Reading a minibinder interface through its substitutions

The target is a BON domain-containing protein from Sphingopyxis.

Target sequence: MPRRSRWDPKTADHEIAKRILDTIAWTVSIPDDKMTVKVEQGWVTLTGKVDWHFQSQEAVRAASHVSGVMGVTNRIEVEQHPAPWDIKDRIISAFRRQANLDAGSVTVKTDGGTVTLVGTVKAWNERGIAERAAWSAPGVVRVEDHITVN

Starting binder sequence: DSFGNFRLIHAAGRMNGKPVLGIRLKDLKTGEETNLTVHADFIKEVMLAIFTKEQIEVIKKILLPKYEAKAKLLPKDDPDRIALEKIIKGLKEV

A model of the two together, with the target as the first chain:
Amino acid sequence: MPRRSRWDPKTADHEIAKRILDTIAWTVSIPDDKMTVKVEQGWVTLTGKVDWHFQSQEAVRAASHVSGVMGVTNRIEVEQHPAPWDIKDRIISAFRRQANLDAGSVTVKTDGGTVTLVGTVKAWNERGIAERAAWSAPGVVRVEDHITVN
Amino acid sequence: DSFGNFRLIHAAGRMNGKPVLGIRLKDLKTGEETNLTVHADFIKEVMLAIFTKEQIEVIKKILLPKYEAKAKLLPKDDPDRIALEKIIKGLKEV
């Protein structure tokens, strides 16, 4: 009984779609009634509405690892939330509270629910801290990280 | 989920392999709504900075039983269980 034949690329698109939905439900906190999966000759289109960017990112990654998937088109919408007017100050306060960043070396720009980080840090862990601080701010649905590590 | 004057939407997951918690809490009394994503390592610091004591108690009362029950359904070496346990630990420290 060949083990590999159960994951043969000739698996029908319907079976691929079911495996993607099951995989997303197990590995991403998205109820399967909030997600639609369409598969055509191994090409996957994900459609749905999620509350956070990490849910969209995880869904695409999980789908791309399913046997028989040739590619993934991401049409998942992340729900827009009003950004507080003080989102910049909250991000800067989070940087200072974590005590690992020179607040003057990173510029924070906000546009709706999108935060753009620009500047230079001295270590990779500082870049990661800046990204996490930005994601922690109320109303943020997307972070654009343009920080360089020198 | 609801408790008292609050409505809570939540999700646990991973971002770049690291455990994250999404929280959207609406205070029905004031109309204020807060939405955030936080890495498990920073749950205490971020929640203390963002939420009132009352809001923290509500979040913990809803999330801890749900996440503890979900983690127990998973094998101990399952990456999703490990992520939930880190989130649970962070929540207990708040």

All structures and binding effects described here come from computation rather than experiment.

Problem: In the binder's strands, R24 forms salt bridges with the target's D51 and E79, lies against W52 and hydrogen-bonds to H81, while T37 rests on the target's F54. What happens with R24F and T37S together?

Solution: Predicted affinity is about the same, so the starting design remains the parent sequence. F24 still touches the target's W52 and H81 but loses the polar bonds. S37 meets W52 and F54 and forms hydrogen bonds involving the backbone at the target's W135 and S136. Gains at one position may offset losses at the other.

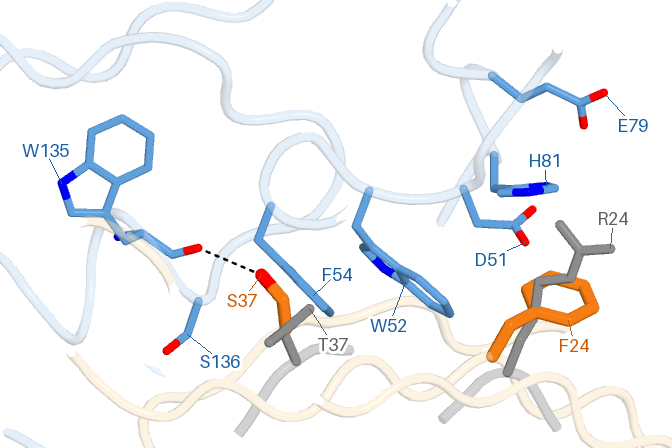
R24F and T37S near the target's D51, W52, F54, E79, H81, W135 and S136, with old side chains gray, new ones orange and target residues blue. Throughout, dashed lines are the polar contacts of just the one model drawn; the text counts only contacts that most of the models share.

Problem: The binder's loop residue N16 only grazes the target's Q57. Does N16K change anything?

Solution: Predicted affinity hardly moves, and the parent sequence stays. K16 reaches the target's E131, but a salt bridge from a loop may do little more than repay the cost of shedding water and restraining a flexible lysine.

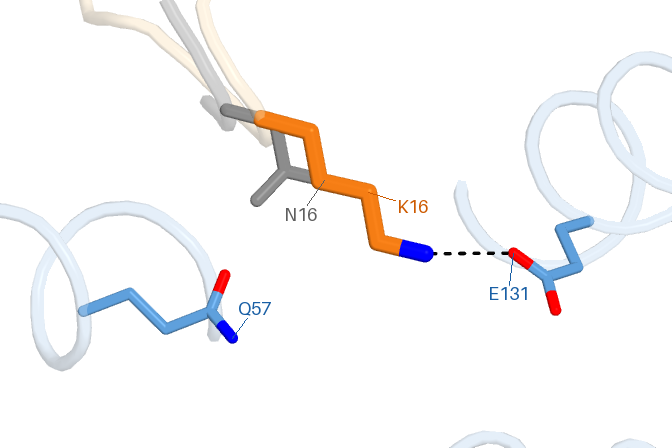
N16K with the target's Q57 and E131.

Problem: G13, in the binder's second strand, has faint contact with the target's S29 and F54. How does G13F fare?

Solution: This variant is predicted to bind worse and is dropped. It cannot be placed reliably on the target, so its contacts are unknown. A ring may be too bulky here, or the strand may need glycine's flexibility.

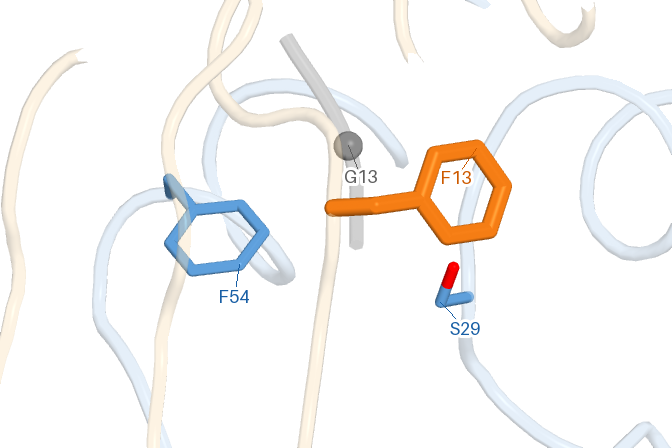
G13F laid onto the parent's pose, beside the target's S29 and F54.

Problem: The binder's strand residue A12 brushes the target's S29 and F54. In its first helix, F42 lies against the target's R132 and A49 just reaches R97. What do A12Y, F42M and A49G do together?

Solution: Predicted affinity increases greatly, and this variant becomes the parent sequence. Y12 rests on the target's S29, M42 keeps the R132 contact, and G49 has no stable partner. Elsewhere, the binder's T37 gains contact with the target's W135, and its R14 gains a backbone hydrogen bond to E58 while losing an unfavorable approach to R61. Flexible methionine may fit along R132 better than a rigid ring, but no single substitution can take the credit.

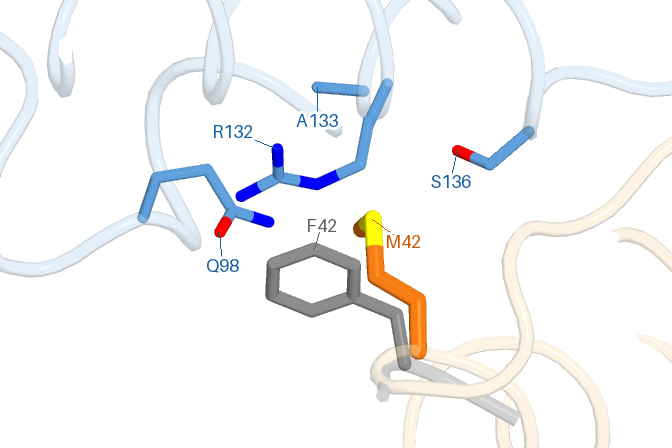
F42M among the target's Q98, R132, A133 and S136.

Problem: The binder's R24 still engages the target's D51, W52, E79 and H81. What is the effect of R24F alone?

Solution: Predicted affinity decreases sharply, and the variant is discarded. No dependable binding arrangement emerges. Phenylalanine cannot pair with the acidic residues, which probably matters. The earlier tolerance of R24F may have depended on T37S or on the different parent sequence.

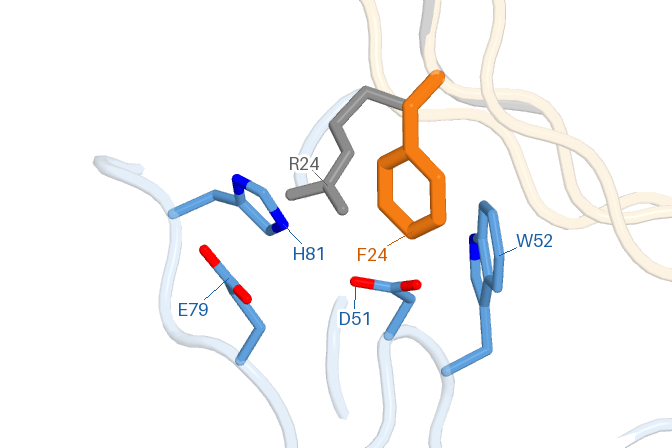
R24F laid onto the parent's pose, near the target's D51, W52, E79 and H81.

Problem: V20, in the binder's third strand, sits against the target's F54. What follows from V20Y?

Solution: The variant is predicted to bind worse, so valine stays. Y20 touches the target's W135 as well as F54, but the binder's V46 loses the target's S136, and its R14 again approaches the like-charged R61. The larger ring may nudge the binder out of its best fit.

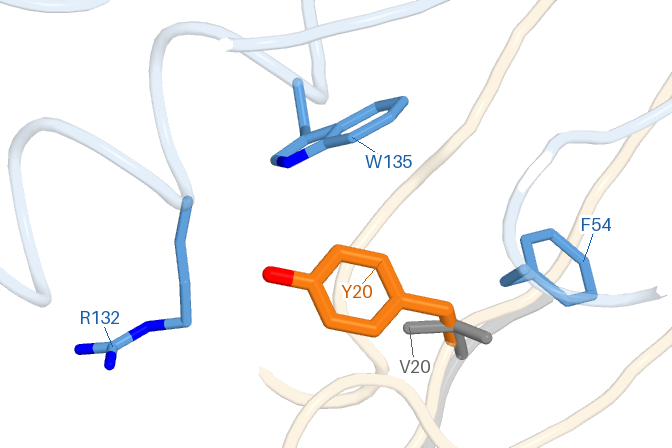
V20Y with the target's F54, R132 and W135.

Problem: The binder's I23, in the same strand, makes only glancing contact with the target's W52. Does I23V matter?

Solution: Predicted affinity is essentially unchanged, as is the parent sequence. V23 is equally marginal to the interface, and both side chains suit a strand, so removing a methyl group probably costs little.

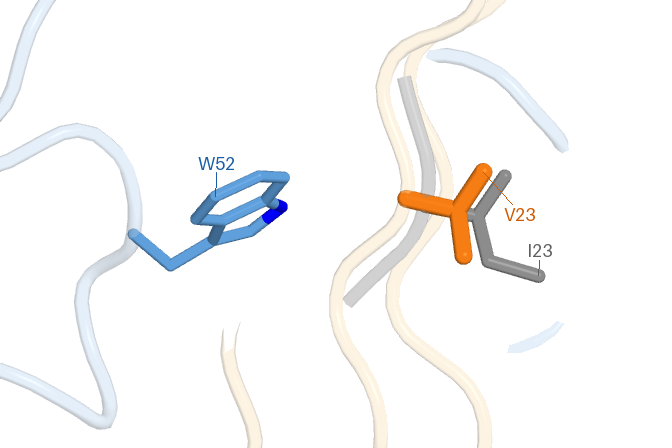
I23V beside the target's W52.

Problem: T37, in the binder's fourth strand, now touches the target's F54 and W135. How does T37M compare?

Solution: The two are predicted to bind about equally, and threonine is kept. M37 meets the same aromatic residues, suggesting that its extra length finds nothing more to use.

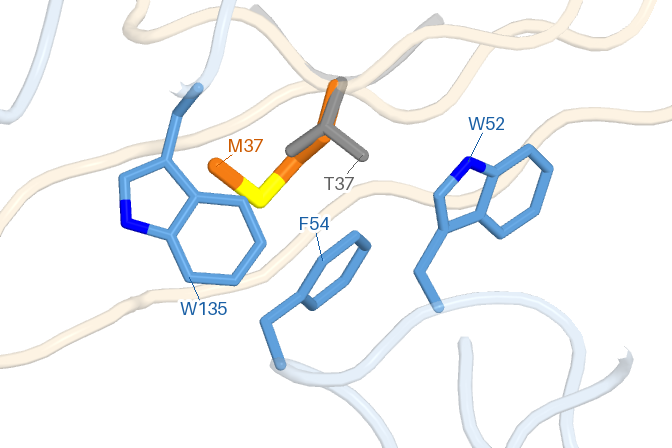
T37M with the target's W52, F54 and W135.

Problem: The binder's strand residue R14 forms a salt bridge and a backbone hydrogen bond with the target's E58, and also hydrogen-bonds to the backbone of T27. What does R14Y do?

Solution: Predicted affinity decreases, and the parent sequence stands. Y14 lies against the target's E58 but makes none of those bonds. An uncharged ring seems a poor replacement for arginine beside an acidic residue.

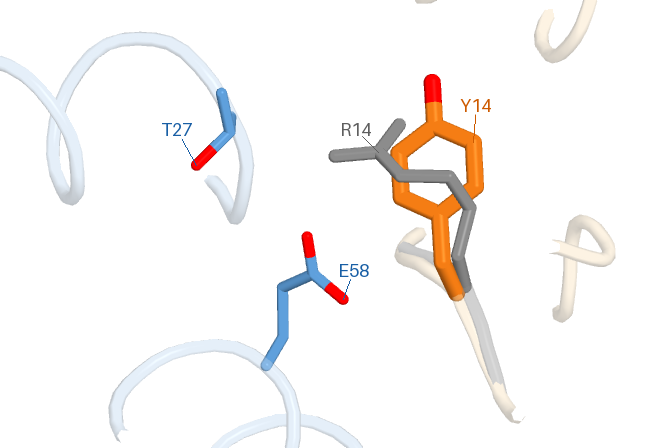
R14Y with the target's T27 and E58.

Problem: The binder's M15 and T37 both touch the target's F54 and W135, while its helical E45 forms a salt bridge with the target's R97 and a hydrogen bond with Q98. What comes of M15F, T37W and E45L together?

Solution: The combination is predicted to bind worse and is set aside. On the target, F15 adds Q57, W37 adds W52 and S136, and L45 trades its polar bonds for contact with A94, F95 and Q98. The binder's I50 also loses the target's P138. Crowding or the missing salt bridge could be responsible, but the effects cannot be separated.

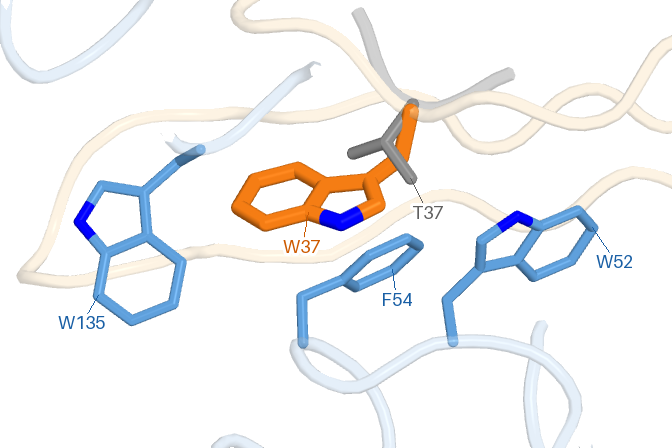
T37W with the target's W52, F54 and W135.

Problem: The binder's Y12 rests on the target's S29. What happens when Y12A restores the original alanine?

Solution: Predicted affinity increases, making this the new parent sequence. A12 forms a backbone-to-backbone hydrogen bond with the target's S29, and the binder's A11 gains contact with F54, although R14 loses its backbone bond to E58. The small side chain probably lets the main chains come closer. The earlier large gain therefore seems to have come from F42M, A49G or both.

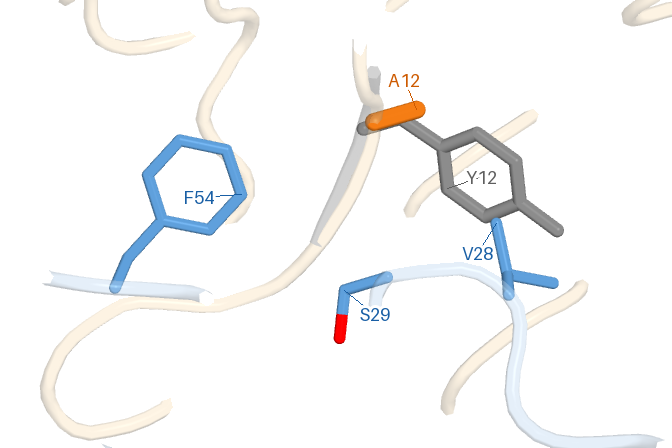
Y12A near the target's V28, S29 and F54.

Problem: The binder's R24 engages the target's D51, W52, E79 and H81, its N35 hydrogen-bonds to W52 and the G139 backbone, and its T37 touches F54 and W135. How do R24Q, N35T and T37Y fare together?

Solution: This variant is predicted to bind much worse and is not kept. Its position on the target is too uncertain to assign contacts. Lost charge at 24, altered hydrogen bonding at 35 and bulk at 37 are all plausible causes.

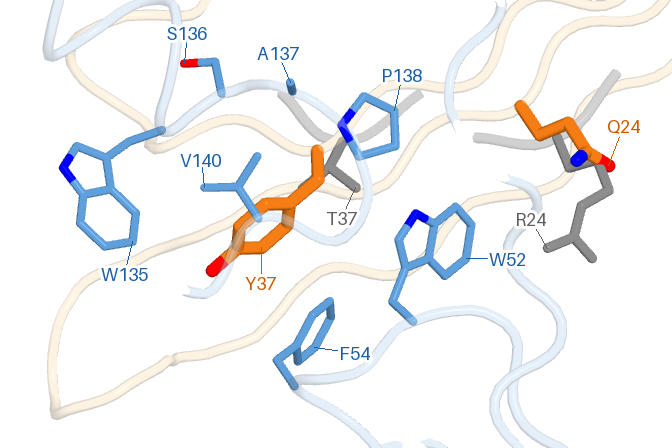
T37Y and R24Q, shown with the target's W52, F54, W135, S136, P138 and neighboring residues.

Problem: Neither M47 nor G49, in the binder's first helix, holds a lasting contact with the target. What do M47F and G49A do?

Solution: The variant is predicted to bind better and becomes the parent sequence. A49 meets the target's R97, while F47 still has no steady partner there. The binder's T34 also gains the target's P138, and its E45 hydrogen-bonds to Q98. Alanine favors a helix more than glycine does, and phenylalanine might firm up the binder's own fold, but either substitution could be responsible.

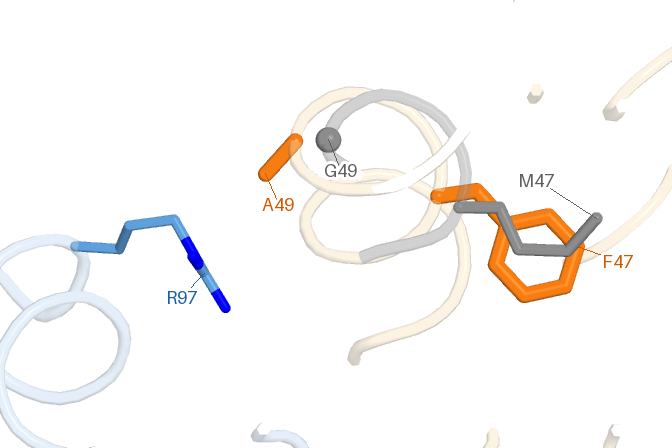
G49A and M47F, with the target's R97.

Problem: M15, in the binder's second strand, lies against the target's F54 and W135. What is the result of M15Q?

Solution: A large decrease in predicted affinity keeps methionine in place. Q15 retains the target's F54 but loses W135, and the contacts just gained by the binder's T34, E45 and A49 disappear. Although similar in length, a polar amide probably suits this aromatic surface much less well.

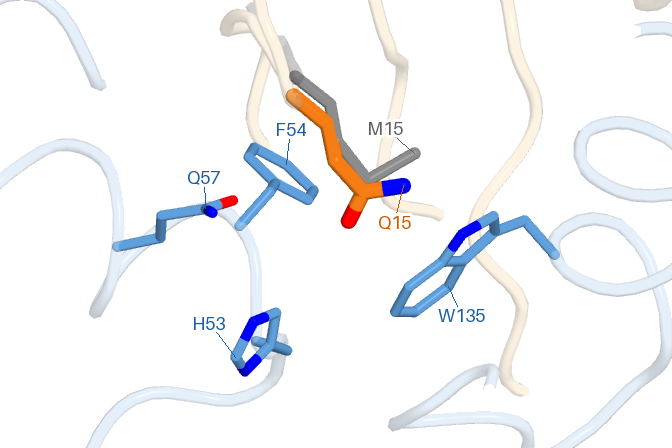
M15Q with the target's H53, F54, Q57 and W135.

Problem: The binder's M15 touches the target's F54 and W135, its R24 bonds to D51 and H81, and its strand residue E33 has no regular target contact. What happens with M15Q, R24F and E33I combined?

Solution: Predicted affinity decreases steeply, and the parent sequence is retained. Q15 touches both aromatic residues this time, so its polarity may matter more than its reach. F24 meets the target's W52 and H81 without the polar bonds, and I33 reaches P82. The binder's N16, T34 and N35 lose contacts too. M15Q and R24F were each costly alone, so little can be concluded about E33I.

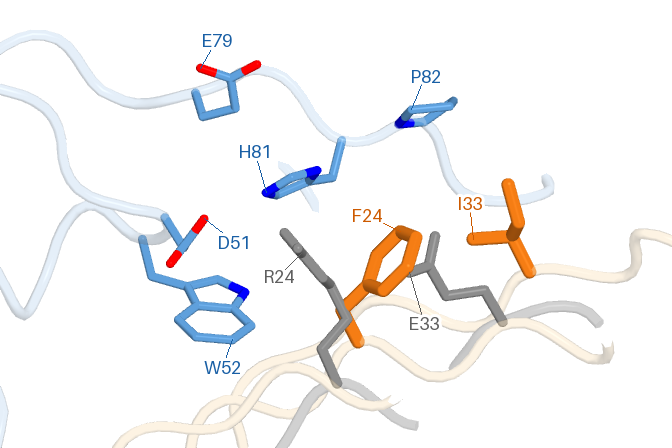
R24F and E33I with the target's D51, W52, E79, H81 and P82.

Problem: The binder's L73, in its second helix, and L74, in the following loop, only skim the target's W26. What do L73A and L74F change?

Solution: Predicted affinity stays about level, and the variant is not carried forward. A73 remains marginal, while F74 settles against the target's W26 and V28. The contacts do not explain why this brings no benefit.

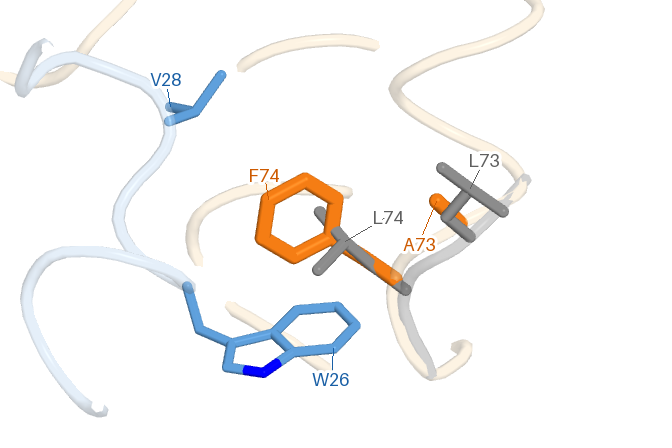
L73A and L74F with the target's W26 and V28.

The best design overall is the parent sequence produced by M47F and G49A. It differs from the start only by F42M and M47F, neither tested alone, and is predicted to bind much better, with a confidently modelled interface.

Final binder sequence: DSFGNFRLIHAAGRMNGKPVLGIRLKDLKTGEETNLTVHADMIKEVFLAIFTKEQIEVIKKILLPKYEAKAKLLPKDDPDRIALEKIIKGLKEV

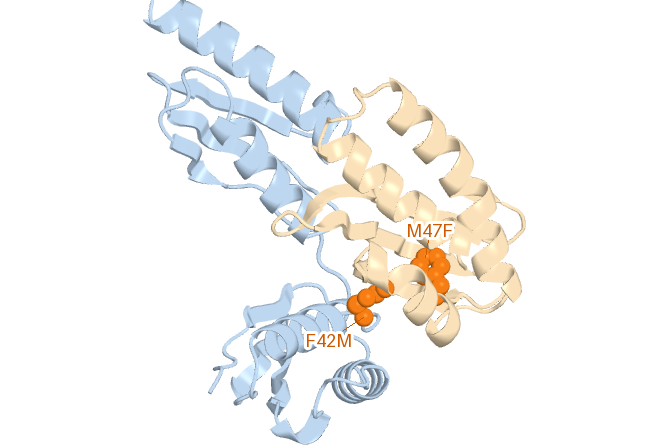
The whole final complex, with the target pale blue, the binder pale orange and side chains that differ from the start as orange spheres.

For this target, the predictions favor covering its aromatic W52, F54 and W135 with modest, largely nonpolar side chains, supplied by the binder's I9, A11, M15, V20 and T37. Methionine is strongly preferred to glutamine at 15, and is tolerated at 37. Small residues are favored at binder positions 12 and 13, near the target's S29.

Around that patch, the predictions favor arginine at binder positions 14 and 24, facing the target's E58 and D51. The best design also uses N35 to hydrogen-bond with the target's W52 and G139, and its first helix sets D41 and M42 against the target's R132, and E45 and A49 against R97. What to avoid is giving up these charge pairs, making position 15 polar, or adding rings at 12, 13 or 20, since touching more of the target does not by itself increase predicted affinity.